Side-chain changes in a minibinder against a YopX family protein

A tryptophan on a strand of the target, a bacterial YopX family protein, offered both a broad aromatic face and a hydrogen-bond donor to a 66-residue helical minibinder. All structures were computer models, and all effects on binding were predicted from them rather than measured.

Target sequence: MYNNRIIKFRAWMNDSMFYNHSVSLEIDGTVHFLDTDGNWEVDYKNERVILMQYTGLKDKSGKEIYEGDILHFQTYEGGGFGKVGIECYAEVVYGHHNLTDNCLYGSQGFYLLTSKSQRPSSISYWIKSHNALVAGNIHDNPELIN

Starting binder sequence: MEELIAELSEVLAEATDPRDQHLARPLIDAARIHANDANGEDVAKESRKVIGILRKKLARERRASQ

Binder helix 2 initially lay against that tryptophan, W40, and the target's loop residues H21 and S22. Helix 3 ran from the target's S61–E64 loop, past Y19 and F18, to L34–G38. Each trial mutated the binder and was compared with the working design, the best up to that point.

Trial 1 introduced A30Q in helix 2, where alanine had rested against target H21. With A30Q in place, predicted binding was about the same as for the starting design, which was retained. The glutamine only grazed target N20. Binder L27 shifted from target H21 to N20 while binder P26 met H21, suggesting that contacts were traded with little net gain.

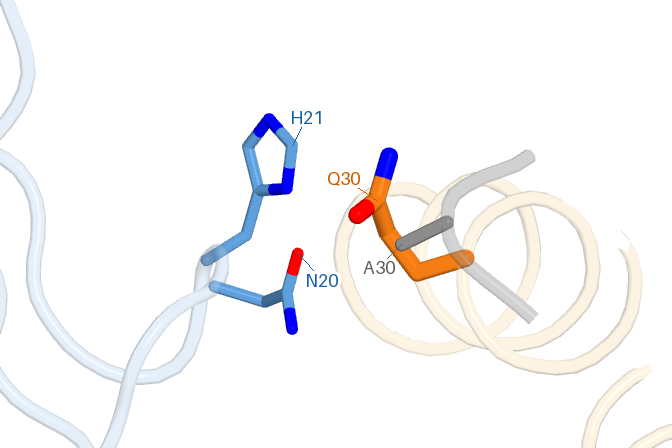
A30Q is shown with target N20 and H21, with the old side chain gray, the new one orange and target residues blue. Dashes in these pictures mark polar contacts in a single prediction; the text follows the consensus of the predictions, so the two can differ.

Trial 2 combined A38P and K49I in helix 3. The alanine had touched target S61 and K63; the lysine had contacted F18 and hydrogen-bonded to S16. In their presence, modelled binding appeared enhanced, and both were carried forward. Proline added contact with target G62, isoleucine kept only F18, and binder K45 gained a salt bridge to target D140. Proline can suit the start of a helix, and isoleucine an aromatic neighbour, but their contributions were not separated.

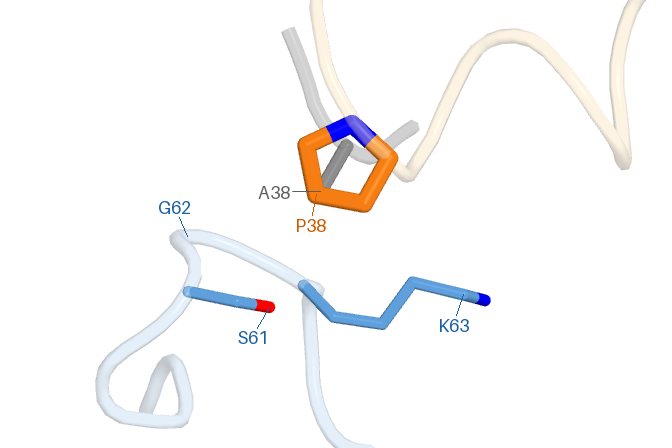
A38P is shown with target S61, G62 and K63.

Trial 3 paired L54I and K57H, further along helix 3. The leucine had brushed target L34, and the lysine had lain against target G38, hydrogen-bonding to its backbone. The variant was predicted to bind more loosely than the working design and was dropped. Isoleucine made no steady contact, and histidine only skimmed target T36 and G38. Histidine may have lacked the reach for the backbone bond.

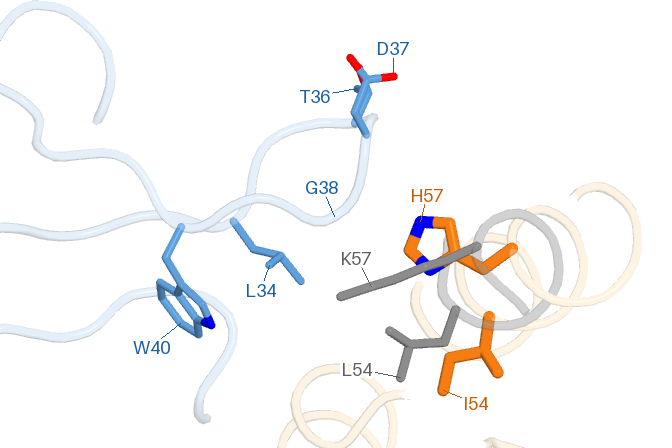
K57H and L54I are shown with target L34, T36, D37, G38 and W40.

Trial 4 combined H22N in helix 2 with I49Y and K57N. The histidine had grazed target H21, the isoleucine had rested on F18, and the lysine had bonded to G38. The predicted outcome for target engagement was a large loss, and none was kept. Tyrosine retained F18 and bonded to the backbone of target L34, but N57 lost the G38 bond, and binder R19 and D20 lost their contacts with W40. The bulky ring may have displaced the binder, although no mutation was isolated.

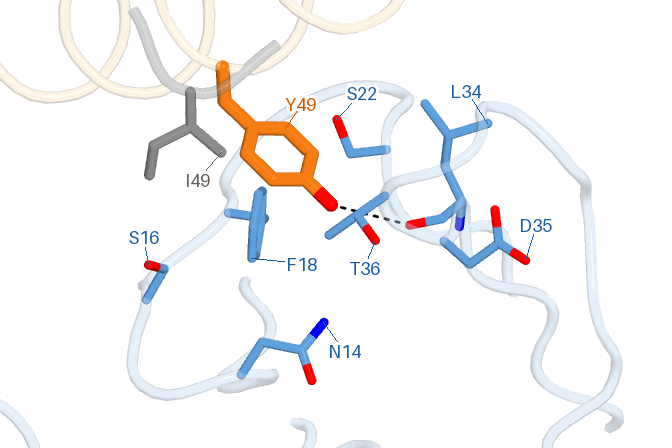
I49Y is shown with target N14, S16, F18, S22, L34, D35 and T36.

Trial 5 introduced P26M in helix 2, where proline had lain against target H21. With P26M in place, predicted binding was stronger, and the variant became the working design. Methionine also lay against H21, while binder K56 lost a salt bridge to target D37, so the contacts did not explain the gain. Removing a proline from within the helix may have relieved backbone strain.

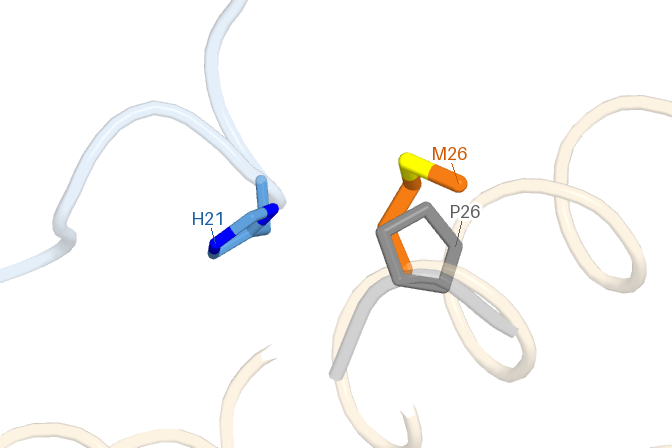
P26M is shown with target H21.

Trial 6 introduced E7M in helix 1, where glutamate had no steady target contact. In its presence, computed binding appeared unaffected, and it was not adopted. Methionine also stayed clear of the target, which probably made the lost charge unimportant.

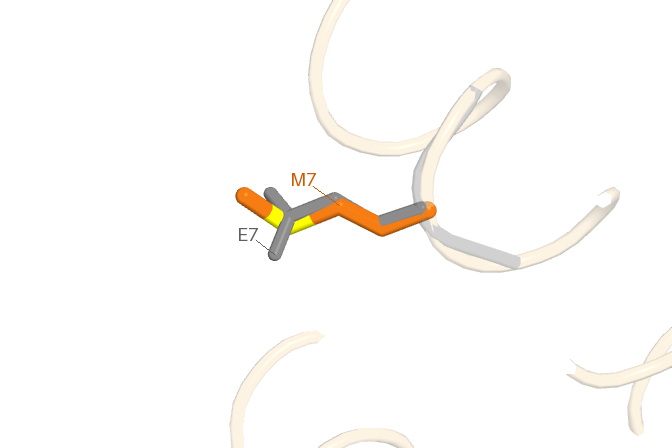
E7M is shown with no target residue near enough to draw.

Trial 7 combined R19E and L23I in helix 2 with D42L in helix 3. The arginine had rested on target W40, and the leucine on H21, S22 and W40. The aspartate had hydrogen-bonded to target Y19 and formed a salt bridge with K63. The variant was predicted to bind far more loosely and was discarded. Glutamate still touched W40, isoleucine lost H21, and L42 retained only packing against Y19. Losing the aspartate's polar bonds was a plausible cause, as was placing a negative charge beside the tryptophan ring.

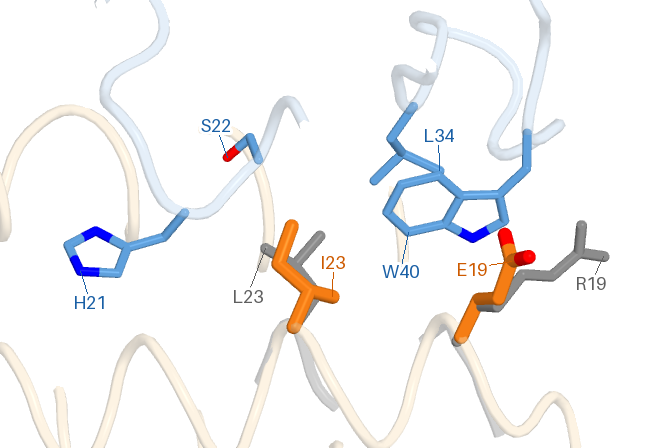
L23I and R19E are shown with target H21, S22, L34 and W40.

Trial 8 introduced K45P in helix 3, where lysine had formed the salt bridge with target D140. The predicted outcome for engagement was a loss, and lysine was retained. Proline made no steady contact, binder P38 lost target G62 and K63, and binder N39 lost its bond to G62. Proline lacks the amide hydrogen needed in mid-helix, so it probably distorted the segment facing that loop.

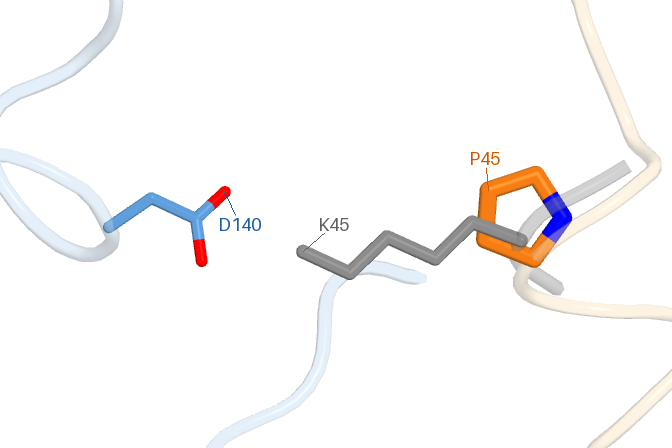
K45P is shown with target D140.

Trial 9 combined D20L in helix 2 with L54F and K57Y. The aspartate had hydrogen-bonded to target W40, the leucine had brushed L34, and the lysine had bonded to G38. With these in place, predicted binding was weaker, and the working design stood. L20 scarcely reached W40, F54 had no steady partner, and Y57 only grazed target D37. Binder D17 took up a hydrogen bond to W40 and K56 regained its salt bridge, but these apparently did not make up for the lost polar contacts.

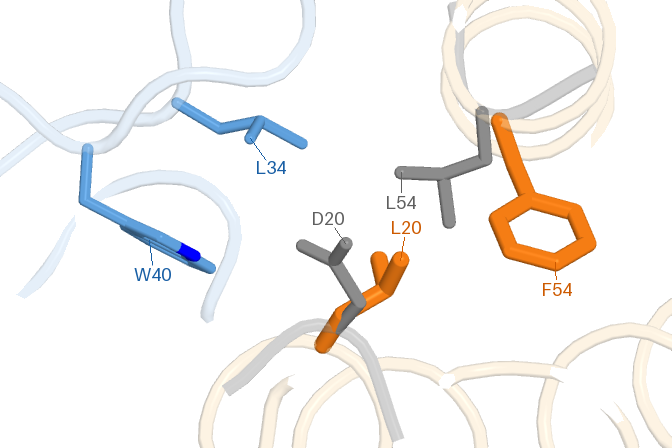
D20L and L54F are shown with target L34 and W40.

Trial 10 combined L23Y, D42L and K45Y. The leucine had touched target H21, S22 and W40, the aspartate had bonded to Y19 and K63, and the lysine had paired with D140. In their presence, modelled binding appeared greatly diminished, and all were dropped. Y23 additionally reached target L34, but L42 again lost the polar bonds, and Y45 left D140 to skim S16 and M17. This second large loss involving D42L suggested that the aspartate mattered, without isolating it.

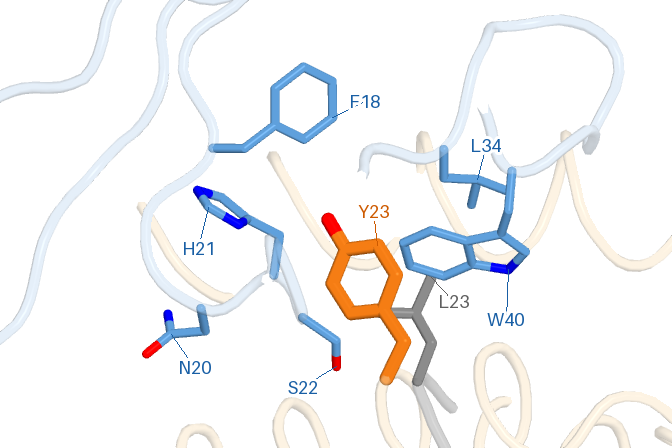
L23Y is shown with target F18, N20, H21, S22, L34 and W40.

Trial 11 combined A30G, P38D and E46F. The alanine had grazed target H21, and the proline had fitted against S61, G62 and K63. The glutamate, in helix 3, had touched target F18 and hydrogen-bonded to S22 and the backbone of Y19. The variant was predicted to bind far more loosely and was set aside. It could not be placed reliably on the target, so its contacts were unknown. Phenylalanine cannot reproduce glutamate's hydrogen bonds, which offered one possible explanation.

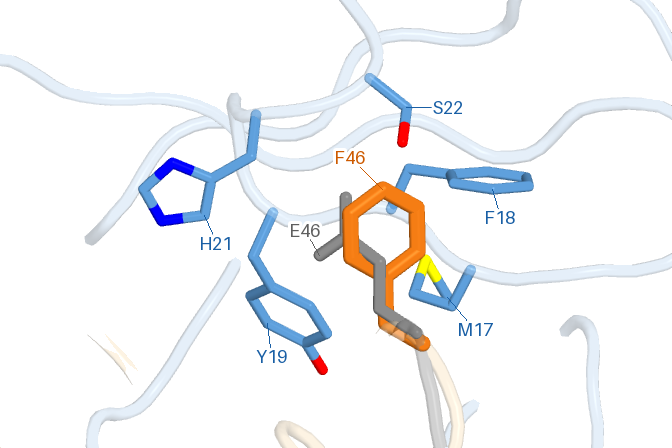
E46F is shown on the earlier design's pose with target M17, F18, Y19, H21 and S22.

Trial 12 combined E7M, M26G and, in helix 3, S47T. Of the old residues, only the methionine had steadily touched the target, at H21. The predicted outcome for engagement was an improvement, and all three were carried forward. M7 and T47 remained out of contact, glycine barely reached target N20 and H21, and binder H22 settled against H21, while binder E46 lost a bond to target S22. Glycine may have let helix 2 sit closer. E7M alone had been neutral, but M26G and S47T were not separated.

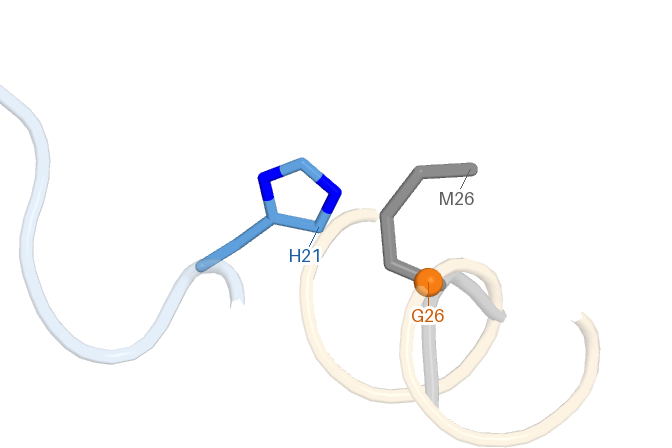
M26G is shown with target H21.

Trial 13 paired V11I in helix 1 with Q21R in helix 2, where neither old residue had steadily contacted the target. With both in place, predicted binding was about the same, and neither was kept. The replacements also stayed off the interface, which probably explained the indifference.

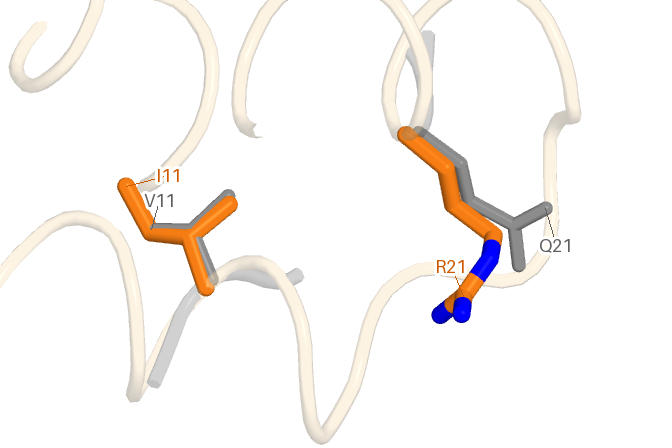
V11I and Q21R are shown with no target residue near enough to draw.

Trial 14 combined Q21R with K45R and A59R in helix 3. Only the lysine had had a steady target partner, D140. In their presence, computed binding appeared unaffected, and the working design stood. None of the arginines held a steady contact. The backbone of binder G26 gained a hydrogen bond to target N20 as binder E46 lost one, and K56 paired with target D37, so the changes may have balanced.

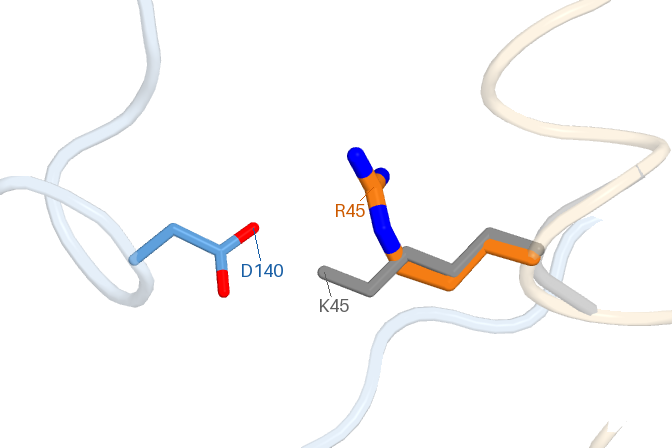
K45R is shown with target D140.

Trial 15 tested Q21R alone, replacing a glutamine without a steady target partner. The variant was predicted to be on par with the working design and was not adopted. Arginine likewise found no partner, consistent with a position outside the interface.

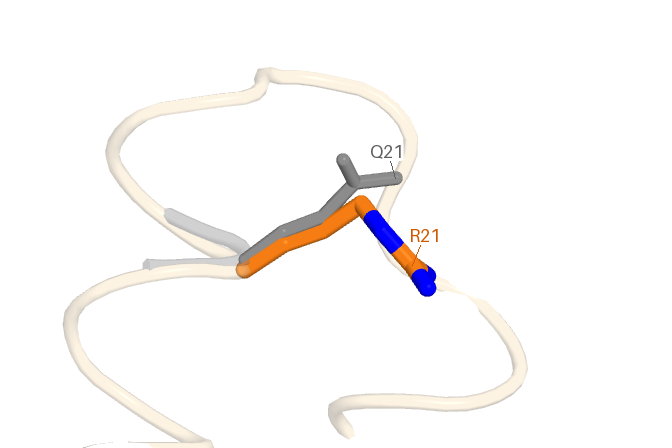
Q21R is shown with no target residue near enough to draw.

Trial 16 paired K45R and A59R; the lysine had bridged to target D140, and the alanine had been out of contact. The predicted outcome for engagement was no change, and neither was kept. Neither arginine steadily engaged the target, suggesting that the salt bridge contributed little.

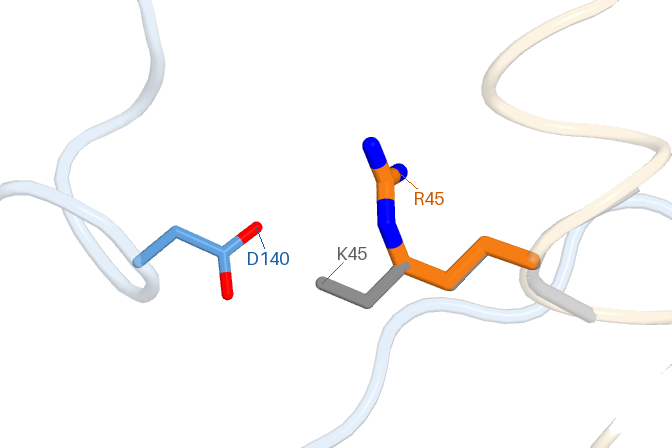
K45R is shown with target D140.

Trial 17 paired L23Y and I49M. The leucine had touched target H21, S22 and W40, and the isoleucine F18. With both in place, predicted binding was weaker, and the pair was dropped. Tyrosine extended to target N20 and L34, and methionine to S16, but binder I53 lost L34 and K45 lost D140. The tyrosine may have crowded I53 away from L34; broader contact by the new side chains was evidently not enough.

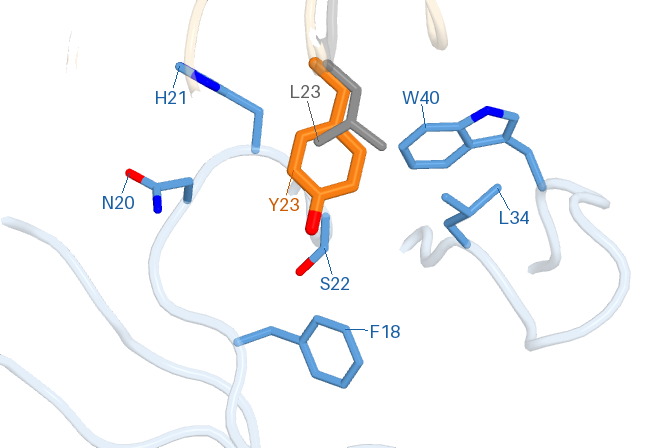
L23Y is shown with target F18, N20, H21, S22, L34 and W40.

Trial 18 tested K45R alone, replacing the lysine paired with target D140. In its presence, modelled binding appeared unaffected, and lysine was retained. Arginine made no steady contact, so the salt bridge seemed dispensable. By inference, K45P had failed mainly by disturbing the helix.

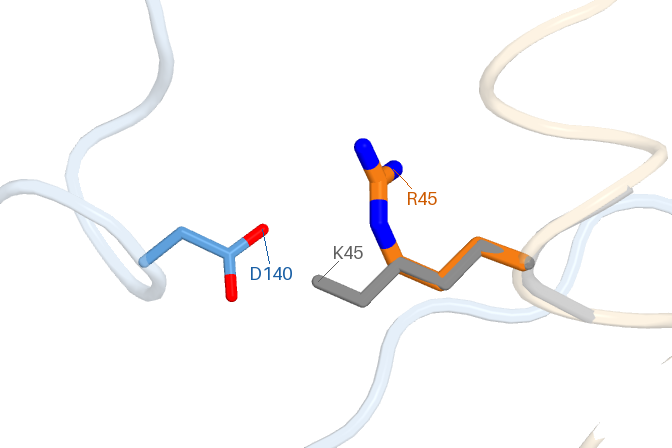
K45R is shown with target D140.

The best design overall came from trial 12 and differed from the start by E7M, P26G, A38P, S47T and K49I. It had a confidently modelled interface and was predicted to bind far better than the starting design.

Final binder sequence: MEELIAMLSEVLAEATDPRDQHLARGLIDAARIHANDPNGEDVAKETRIVIGILRKKLARERRASQ

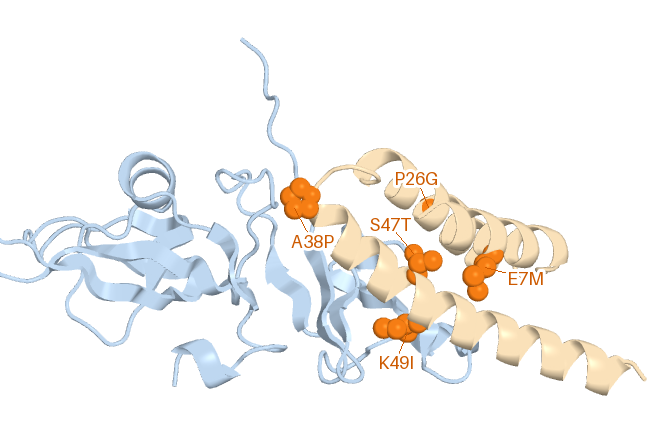
The final complex is shown with the target pale blue, the binder pale orange and side chains differing from the start as orange spheres.

For this target, the predictions favored polar anchors interspersed with compact hydrophobic side chains. On binder helix 3, P38 and N39 fitted the target's S61–E64 loop, the carboxylate of D42 engaged Y19 and K63, and that of E46 bonded to Y19 and N20. Binder I49 covered target F18, I53 met L34 and T36, and the long, basic K57 and R60 reached the target backbone at G38 and D37. On helix 2, binder R19, D20 and L23 supplied a long basic side chain, a hydrogen-bond acceptor and a medium-sized aliphatic group around target W40, while H22 and L27 met target H21 and N20. Position 26 fared better without proline, and best as glycine alongside E7M and S47T.

The predictions disfavored proline at binder position 45, hydrophobic replacements for D20, D42 or E46, replacement of K57, and tyrosine at 23 or 49, although all but the first were tested only in combinations. Substitutions tried at binder positions 7, 11, 21, 30 and 59 were tolerated without evident benefit of their own, and the salt bridge to target D140 appeared optional.